Designing a nanobody against a fungal sigma-70 region 4 domain protein

Our target is a protein from the sordariomyceta fungi, annotated as containing an RNA polymerase sigma-70 region 4 domain. The site we are looking at pairs a largely hydrophobic helical surface with a short strand and its neighbouring loops.

Here is the target sequence, which may be one domain of the protein: MAPNTDIATRALVVALKAPCSGKTSPEVAEISGLSIRQVDRIYARAIENGFDPNARPLILKDEHLRDRPRSGRPAKATE

And here is the starting nanobody: QLQLVESGGGLVQAGGSLRLSCTASGFSSTMGWFRQGPGKEREFVASIGWGGIFTYYADSVKGRFTISRDNAKNTLYLQMNSLKSEDTAVYYCATSKDFIVGPTPESLFDYWGKGTRVTVSS

A model of the two together, with the target as the first chain:
Amino acid sequence: MAPNTDIATRALVVALKAPCSGKTSPEVAEISGLSIRQVDRIYARAIENGFDPNARPLILKDEHLRDRPRSGRPAKATE
Amino acid sequence: QLQLVESGGGLVQAGGSLRLSCTASGFSSTMGWFRQGPGKEREFVASIGWGGIFTYYADSVKGRFTISRDNAKNTLYLQMNSLKSEDTAVYYCATSKDFIVGPTPESLFDYWGKGTRVTVSS
């Protein structure tokens, strides 16, 4: 059960784990301050949510980084 | 709409330094600088992600320019040192809603400023 982690930290983990960075899970854990298990789960979730680790440049969308809820955008904008 | 306002351009002697600023009217994930010299196409200069950690520079400016951002002020900076006449250009601030890692083509940026002119005299 992964603890909640802010989006910026998740973006860091995903970007560092991607093949272009070449970092191992222990290295990413050290840099991010997260456990190895958290690092692995964040990265796996990103892949599951559609992140393409081989894209150049890498494009990390908010949906790649969210932990779980499928809802999440406030409806409403008066334009 | 998101608005971007650049400042800090001007005339400077070769070898000198200049700092550009760009203030965004709202949230921006990836921010970057582009420039267009006389008679040239607009080219990538530098980009920086939300957390300030992933930075990228065109080869022509590596070691001389430093990109940074202050998220509390929604402000992007470009510190330009050891300026050369080849750096003469209109410098544009740009933002994307996505977190982008790597030198970034123009097509991935959603919003653009009007530019600030930098002239480096020899």

Residues are numbered sequentially along each chain, without an antibody numbering scheme. Every structure and outcome that follows is a model's prediction, and none has been tested at the bench.

At the start, the binder's second variable loop, CDR2, meets a target helix, with Trp50 on target Ala8 and Phe54 on target Ala15 and Leu16. Its third loop, CDR3, runs along the target strand from Leu58 to Leu60. We compare each mutant with the working design, meaning the best one so far.

Mutant 1. We change binder Ile53 to Pro and Phe99 to Tyr, and predicted affinity increases. Position 53, in CDR2, only grazes target Leu12 with either side chain. In CDR3, Tyr99 does what the phenylalanine does, resting on target Ala11 and Leu60 and making a backbone hydrogen bond with Leu60. These contacts do not explain the gain or tell us which replacement earns it. Both enter the working design.

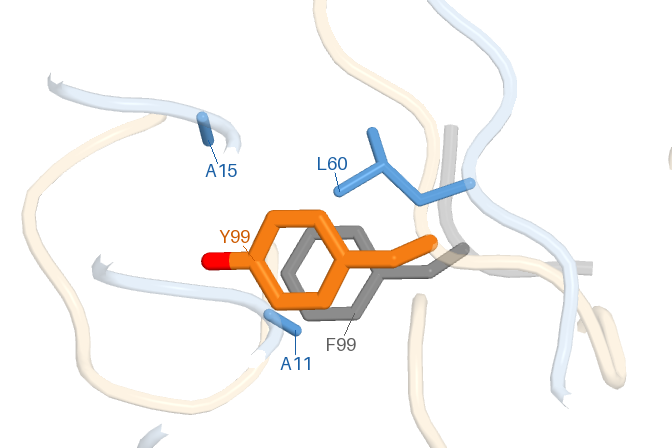
Binder Phe99 to Tyr beside target Ala11, Ala15 and Leu60, with the old side chain gray, the new one orange and target residues blue. Here and below, any dashes link polar atoms that lie close in one sampled model; the text counts only contacts that most of the models share.

Mutant 2. Changing binder Asp98 to Gln gives a predicted loss. The aspartate, in CDR3, lies against target Ile59 and Lys61 and forms a salt bridge with the lysine. Neutral glutamine keeps only the Ile59 contact, so the likely cost is letting go of Lys61. We keep Asp98.

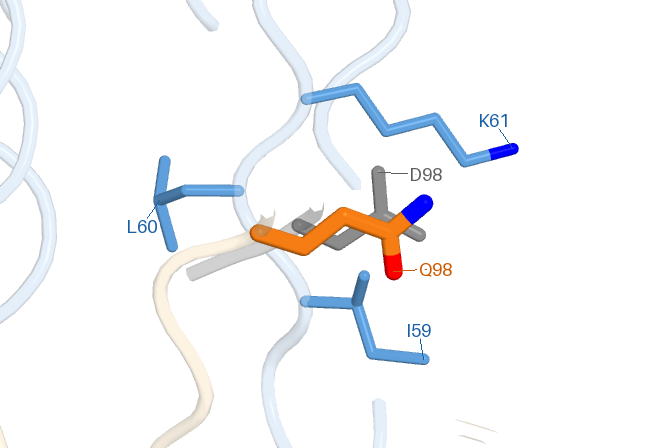
Binder Asp98 to Gln, with target Ile59, Leu60 and Lys61.

Mutant 3. With binder Asp98 to Leu, the nanobody is far less likely to bind, by the model. It can no longer be placed reliably on the target, so we have no new contacts to read. Leucine cannot form the salt bridge to target Lys61, and its branched shape may offer nothing suitable in exchange.

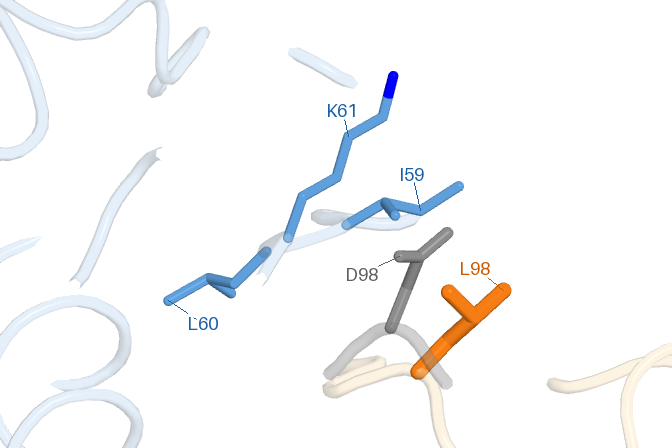
Binder Asp98 to Leu, near target Ile59, Leu60 and Lys61.

Mutant 4. Reverting binder Tyr99 to Phe underperforms in silico. The target Ala11 contact and the backbone bond to Leu60 survive, but packing against Leu60 goes, and binder Phe27, in CDR1, leaves target Ala8. Because Pro53 is still present, this comparison isolates position 99: in this setting tyrosine is preferred, perhaps because its hydroxyl alters how the ring sits.

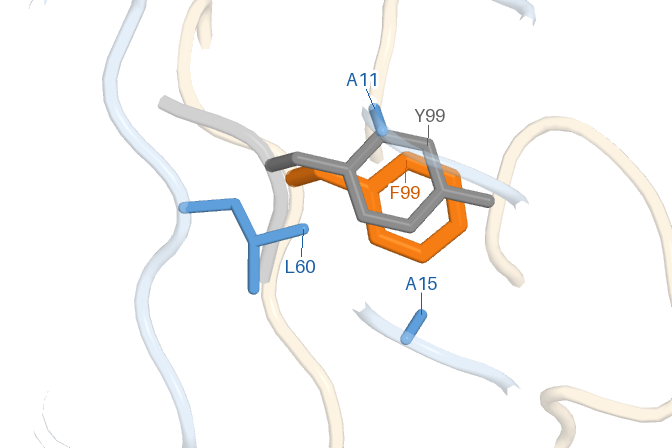
Binder Tyr99 to Phe, with target Ala11, Ala15 and Leu60.

Mutant 5. Next comes binder Trp50 to Asp, and the modelled interface deteriorates. Tryptophan covers target Ala8, whereas aspartate hardly reaches it, and a short, charged side chain is a poor partner for a methyl group. Elsewhere, binder Phe27 loses its packing on target Ala8, and binder Asp98 its packing on target Lys61, which suggests a wider shift.

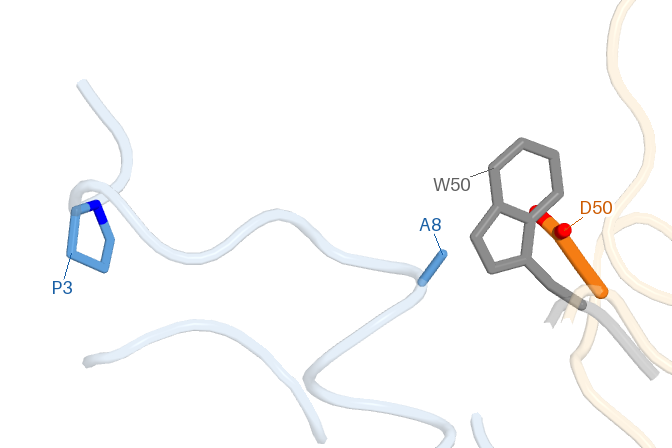
Binder Trp50 to Asp, beside target Pro3 and Ala8.

Mutant 6. When we change binder Tyr99 to Met, predicted affinity decreases. Methionine still touches target Ala11 and holds the backbone bond to Leu60, but it no longer packs against that leucine. A flexible chain seems to fill this space less well than the tyrosine ring.

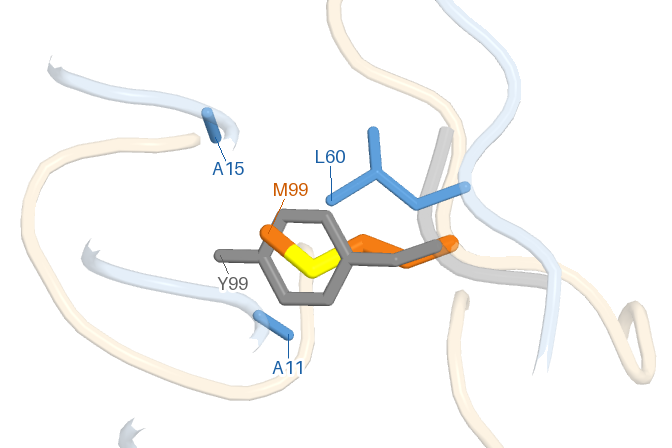
Binder Tyr99 to Met, with target Ala11, Ala15 and Leu60.

Mutant 7. Binder Asp98 to Asn together with Tyr99 to Asn brings a large predicted loss. The original pair spans target Ala11, Ile59, Leu60 and Lys61, while the mutant has no dependable bound arrangement. Removing a charge and a ring side by side plausibly loosens CDR3's grip, though we cannot divide the blame.

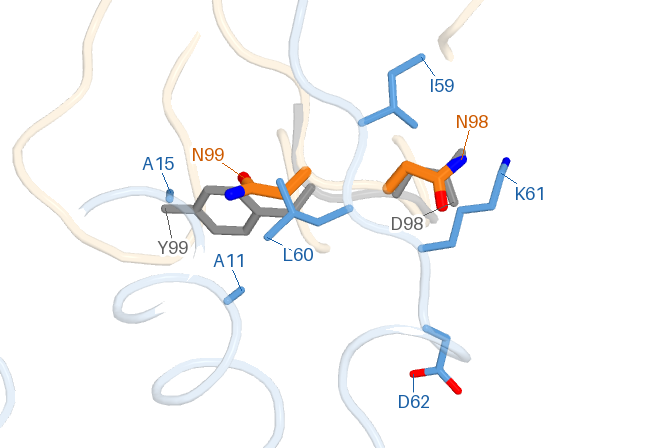
Binder Asp98 to Asn and Tyr99 to Asn, overlaid on the working design's pose, with target Ala11, Ala15 and Ile59 through Asp62.

Mutant 8. Binder Tyr99 to Trp makes the design less likely to bind, by the model. The bigger ring reaches target Ala8 and keeps Ala11 and the backbone bond, but gives up packing on Leu60. Binder Phe27 and Asp98 also stop packing on target Ala8 and Lys61, respectively. Notice that phenylalanine, methionine and tryptophan all lose the Leu60 packing in this background, which may be why tyrosine does better.

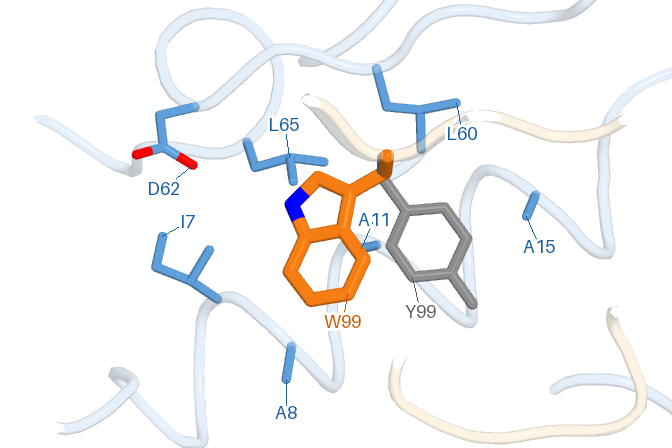
Binder Tyr99 to Trp, among target residues including Ala8, Ala11, Ala15 and Leu60.

Mutant 9. We change binder Val101 to Leu, and predicted affinity decreases sharply. This CDR3 valine both packs against target Leu58 and pairs with it backbone to backbone. With leucine, the model finds no convincing complex. Valine is compact and favors an extended backbone, so the longer side chain may crowd the site or disturb that pairing.

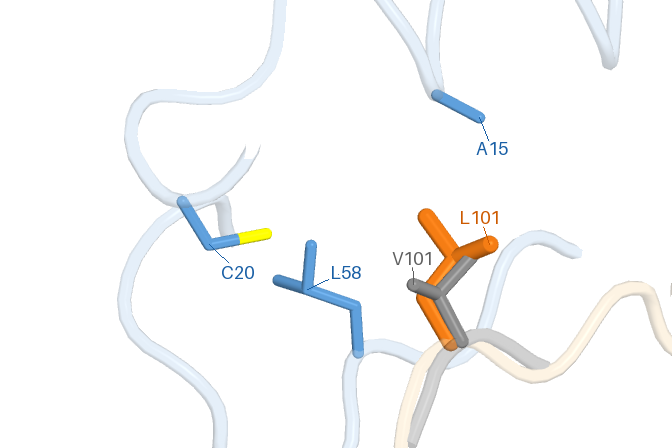
Binder Val101 to Leu, with target Ala15, Cys20 and Leu58.

Mutant 10. The combination of binder Asp98 to Gln and Ile100 to Met underperforms badly in silico. In the working design, Asp98 holds target Ile59 and Lys61, and Ile100 rests on target Pro57; the mutant's placement is uncertain. Gln98 alone costs less, so the methionine appears to add damage, at least in this pairing.

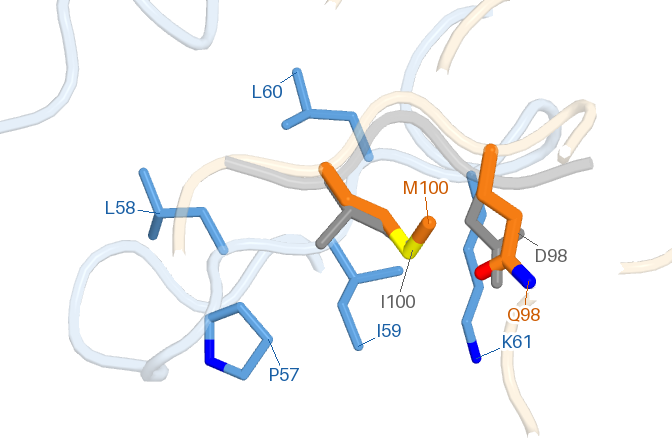
Binder Asp98 to Gln and Ile100 to Met, along target Pro57 through Lys61.

Mutant 11. Binder Trp50 to Val is a predicted loss. Valine does keep contact with target Ala8, yet binder Phe27 comes off that alanine and binder Asp98 stops packing on target Lys61, just as with aspartate here. Hydrophobicity alone seems insufficient, and tryptophan's bulk may help set the angle of the whole binder.

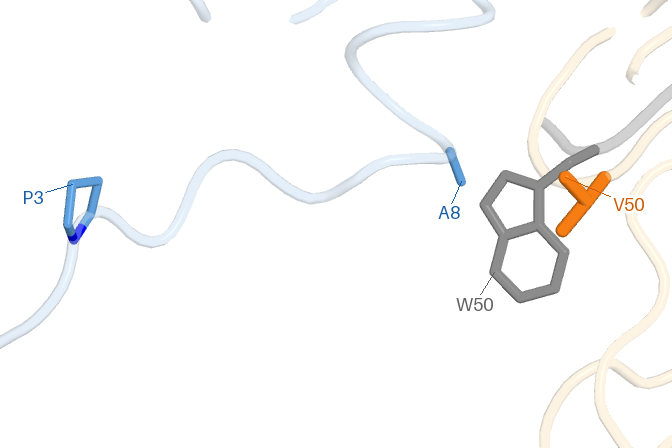
Binder Trp50 to Val, beside target Pro3 and Ala8.

Mutant 12. With binder Tyr99 to Leu and Gly102 to Tyr, the modelled interface deteriorates severely. We remove the ring that sits on target Ala11 and Leu60, and add one where glycine only brushes target Pro57. No trustworthy complex emerges. Lost packing, crowding or reduced backbone freedom in CDR3 could each contribute.

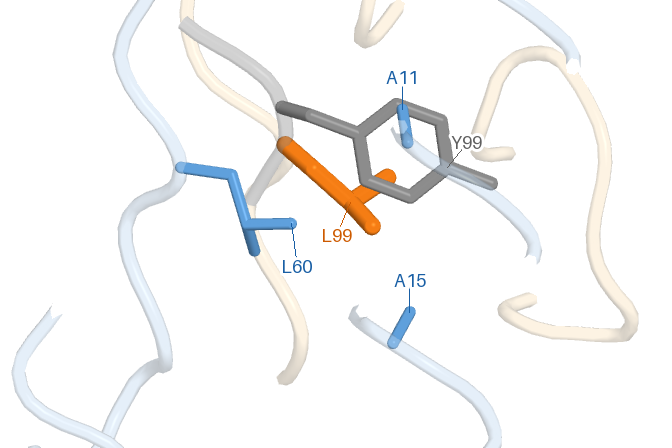
Binder Tyr99 to Leu, overlaid on the working design's pose, with target Ala11, Ala15 and Leu60.

Mutant 13. We pair binder Ile100 to Val with Leu108 to Phe, and predicted affinity decreases. Valine retains the contact with target Pro57. Phenylalanine, later in CDR3, keeps leucine's contact with target Ile59 and reaches Pro57 too. The contacts leave this loss unexplained, and the working design is still mutant 1.

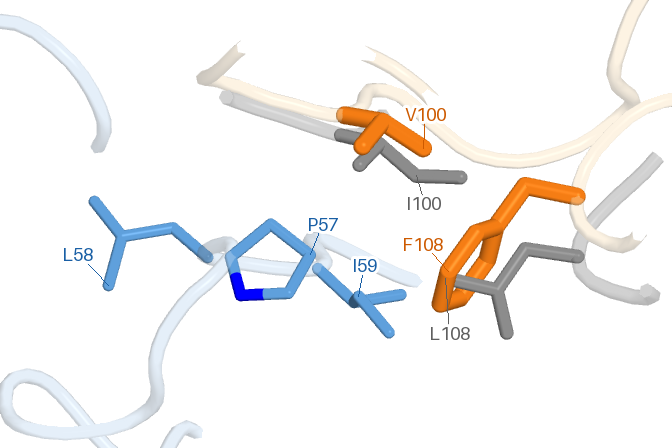
Binder Ile100 to Val and Leu108 to Phe, with target Pro57, Leu58 and Ile59.

Mutant 14. Binder Ser29 to Tyr outperforms the working design in silico. The serine, in CDR1, has no consistent contact with the target. Tyrosine reaches target Ala11 and Asp62, packing on both and hydrogen bonding to the aspartate. That new foothold apparently outweighs binder Asp98 losing its packing on target Lys61, where the salt bridge remains. We carry Tyr29 forward.

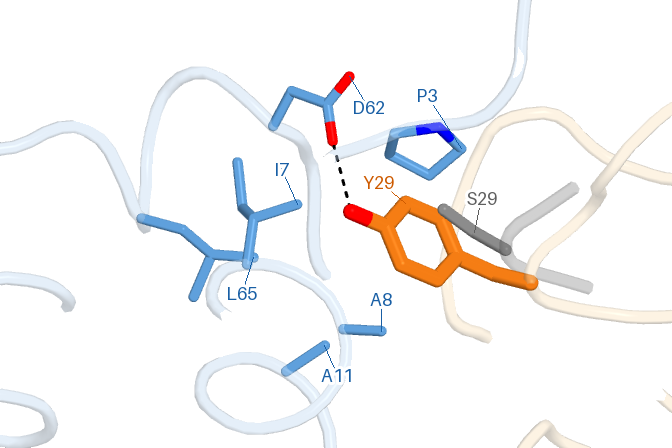
Binder Ser29 to Tyr, among target residues including Ala11, Asp62 and Leu65.

Mutant 15. Now we change binder Asp98 to Tyr, and the design is more likely to bind, by the model. The salt bridge disappears, but the ring keeps target Ile59 and packs against Lys61. So a negative charge is dispensable, at least with Tyr29 present. Lysine has a long hydrocarbon stem, and a flat ring may engage it in a way that glutamine and leucine do not. Tyr98 joins the working design.

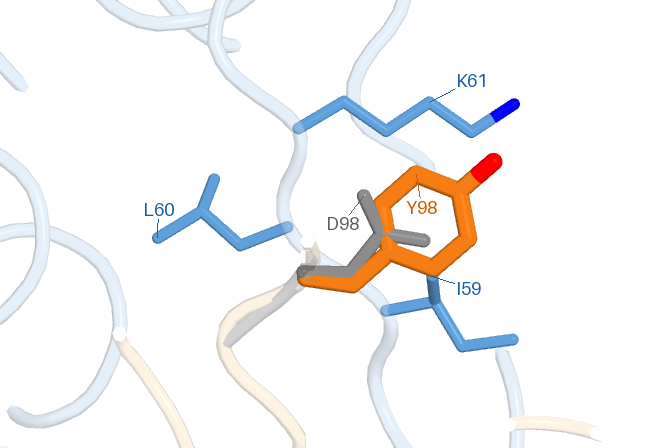
Binder Asp98 to Tyr, with target Ile59, Leu60 and Lys61.

Mutant 16. Binder Ile100 to Asp produces a large predicted loss. Isoleucine gives target Pro57 a nonpolar partner, and with aspartate the model cannot settle on a binding mode. Putting a charge against the proline ring probably costs both packing and hydration, right between the two binder residues that pair with the target strand.

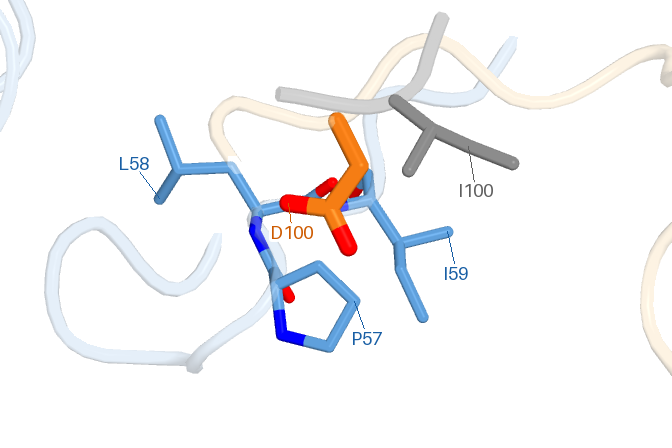
Binder Ile100 to Asp, overlaid on the working design's pose, with target Pro57, Leu58 and Ile59.

Mutant 17. On changing binder Phe54 to Tyr, the modelled interface deteriorates. Both rings contact target Ala15, Leu16 and Ser21, and tyrosine adds a hydrogen bond to the Ala15 backbone. Meanwhile, binder Tyr29 loses a contact it has by now gained with target Leu65. The cause is unclear, but the new bond may not repay the cost of taking a hydroxyl out of water. We keep Phe54.

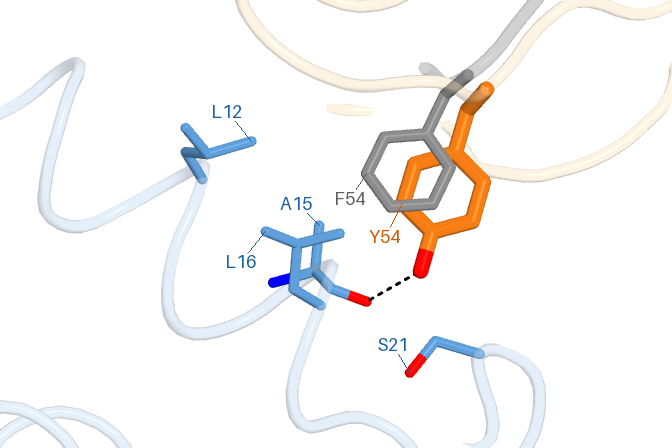
Binder Phe54 to Tyr, with target Leu12, Ala15, Leu16 and Ser21.

Mutant 18. We change binder Gly49 to Ala, and predicted affinity increases. Neither residue makes a lasting contact with the target, and binder Tyr29 again loses target Leu65, so the contacts do not account for the gain. Alanine may stiffen CDR2 next to Trp50. We carry it forward.

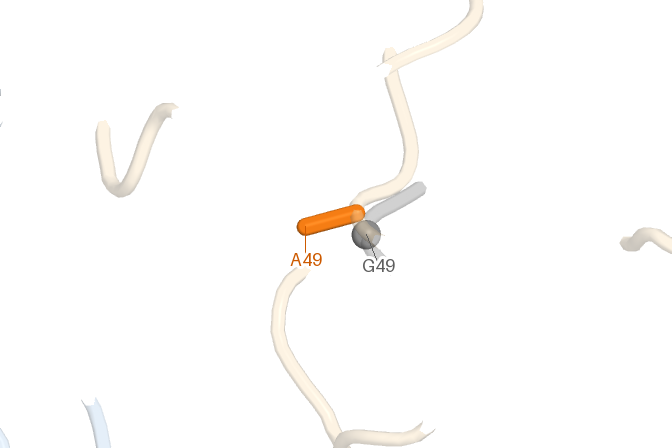
Binder Gly49 to Ala, with no target residue near enough to be drawn.

That makes mutant 18 our best design overall. It carries Ser29 to Tyr, Gly49 to Ala, Ile53 to Pro, Asp98 to Tyr and Phe99 to Tyr. It far outperforms the starting nanobody in silico, and its interface is predicted with confidence.

Here is its sequence: QLQLVESGGGLVQAGGSLRLSCTASGFSYTMGWFRQGPGKEREFVASIAWGGPFTYYADSVKGRFTISRDNAKNTLYLQMNSLKSEDTAVYYCATSKYYIVGPTPESLFDYWGKGTRVTVSS

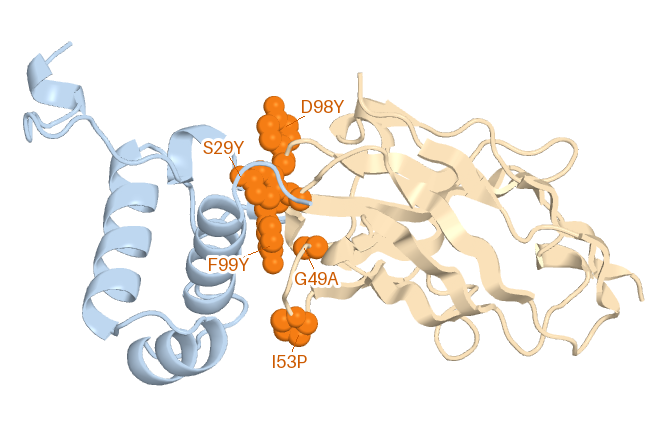
The final complex, with the target pale blue, the binder pale orange and the side chains that differ from the start as orange spheres.

So what does this target want from a binder? The predictions favor a CDR3 that pairs with the target strand, through backbone hydrogen bonds from binder position 99 to target Leu60 and from binder position 101 to target Leu58. Around that pairing, they favor tyrosine at 98 against target Ile59 and Lys61, and tyrosine at 99 against target Ala11, Ala15 and Leu60. Aliphatic side chains complete the grip, with binder Ile100 on target Pro57, Val101 on target Leu58 and Leu108 on target Ile59.

On the helical side, the predictions favor aromatic rings. Binder Phe27 covers target Pro3 and Ala8, Trp50 shares that alanine, and Phe54 lies on target Ala15, Leu16 and Ser21. Binder Tyr29 bridges target Ala11 and Asp62, with a hydrogen bond to the latter. Binder Ala49 seems to help indirectly, while Pro53 has no separately demonstrated benefit.

They argue against aspartate at binder positions 50 and 100, shrinking Trp50, lengthening Val101 to leucine, glutamine or leucine at 98, and the alternatives tried for Tyr99. They also caution against adding a hydroxyl to Phe54, where even an extra hydrogen bond comes with lower predicted affinity.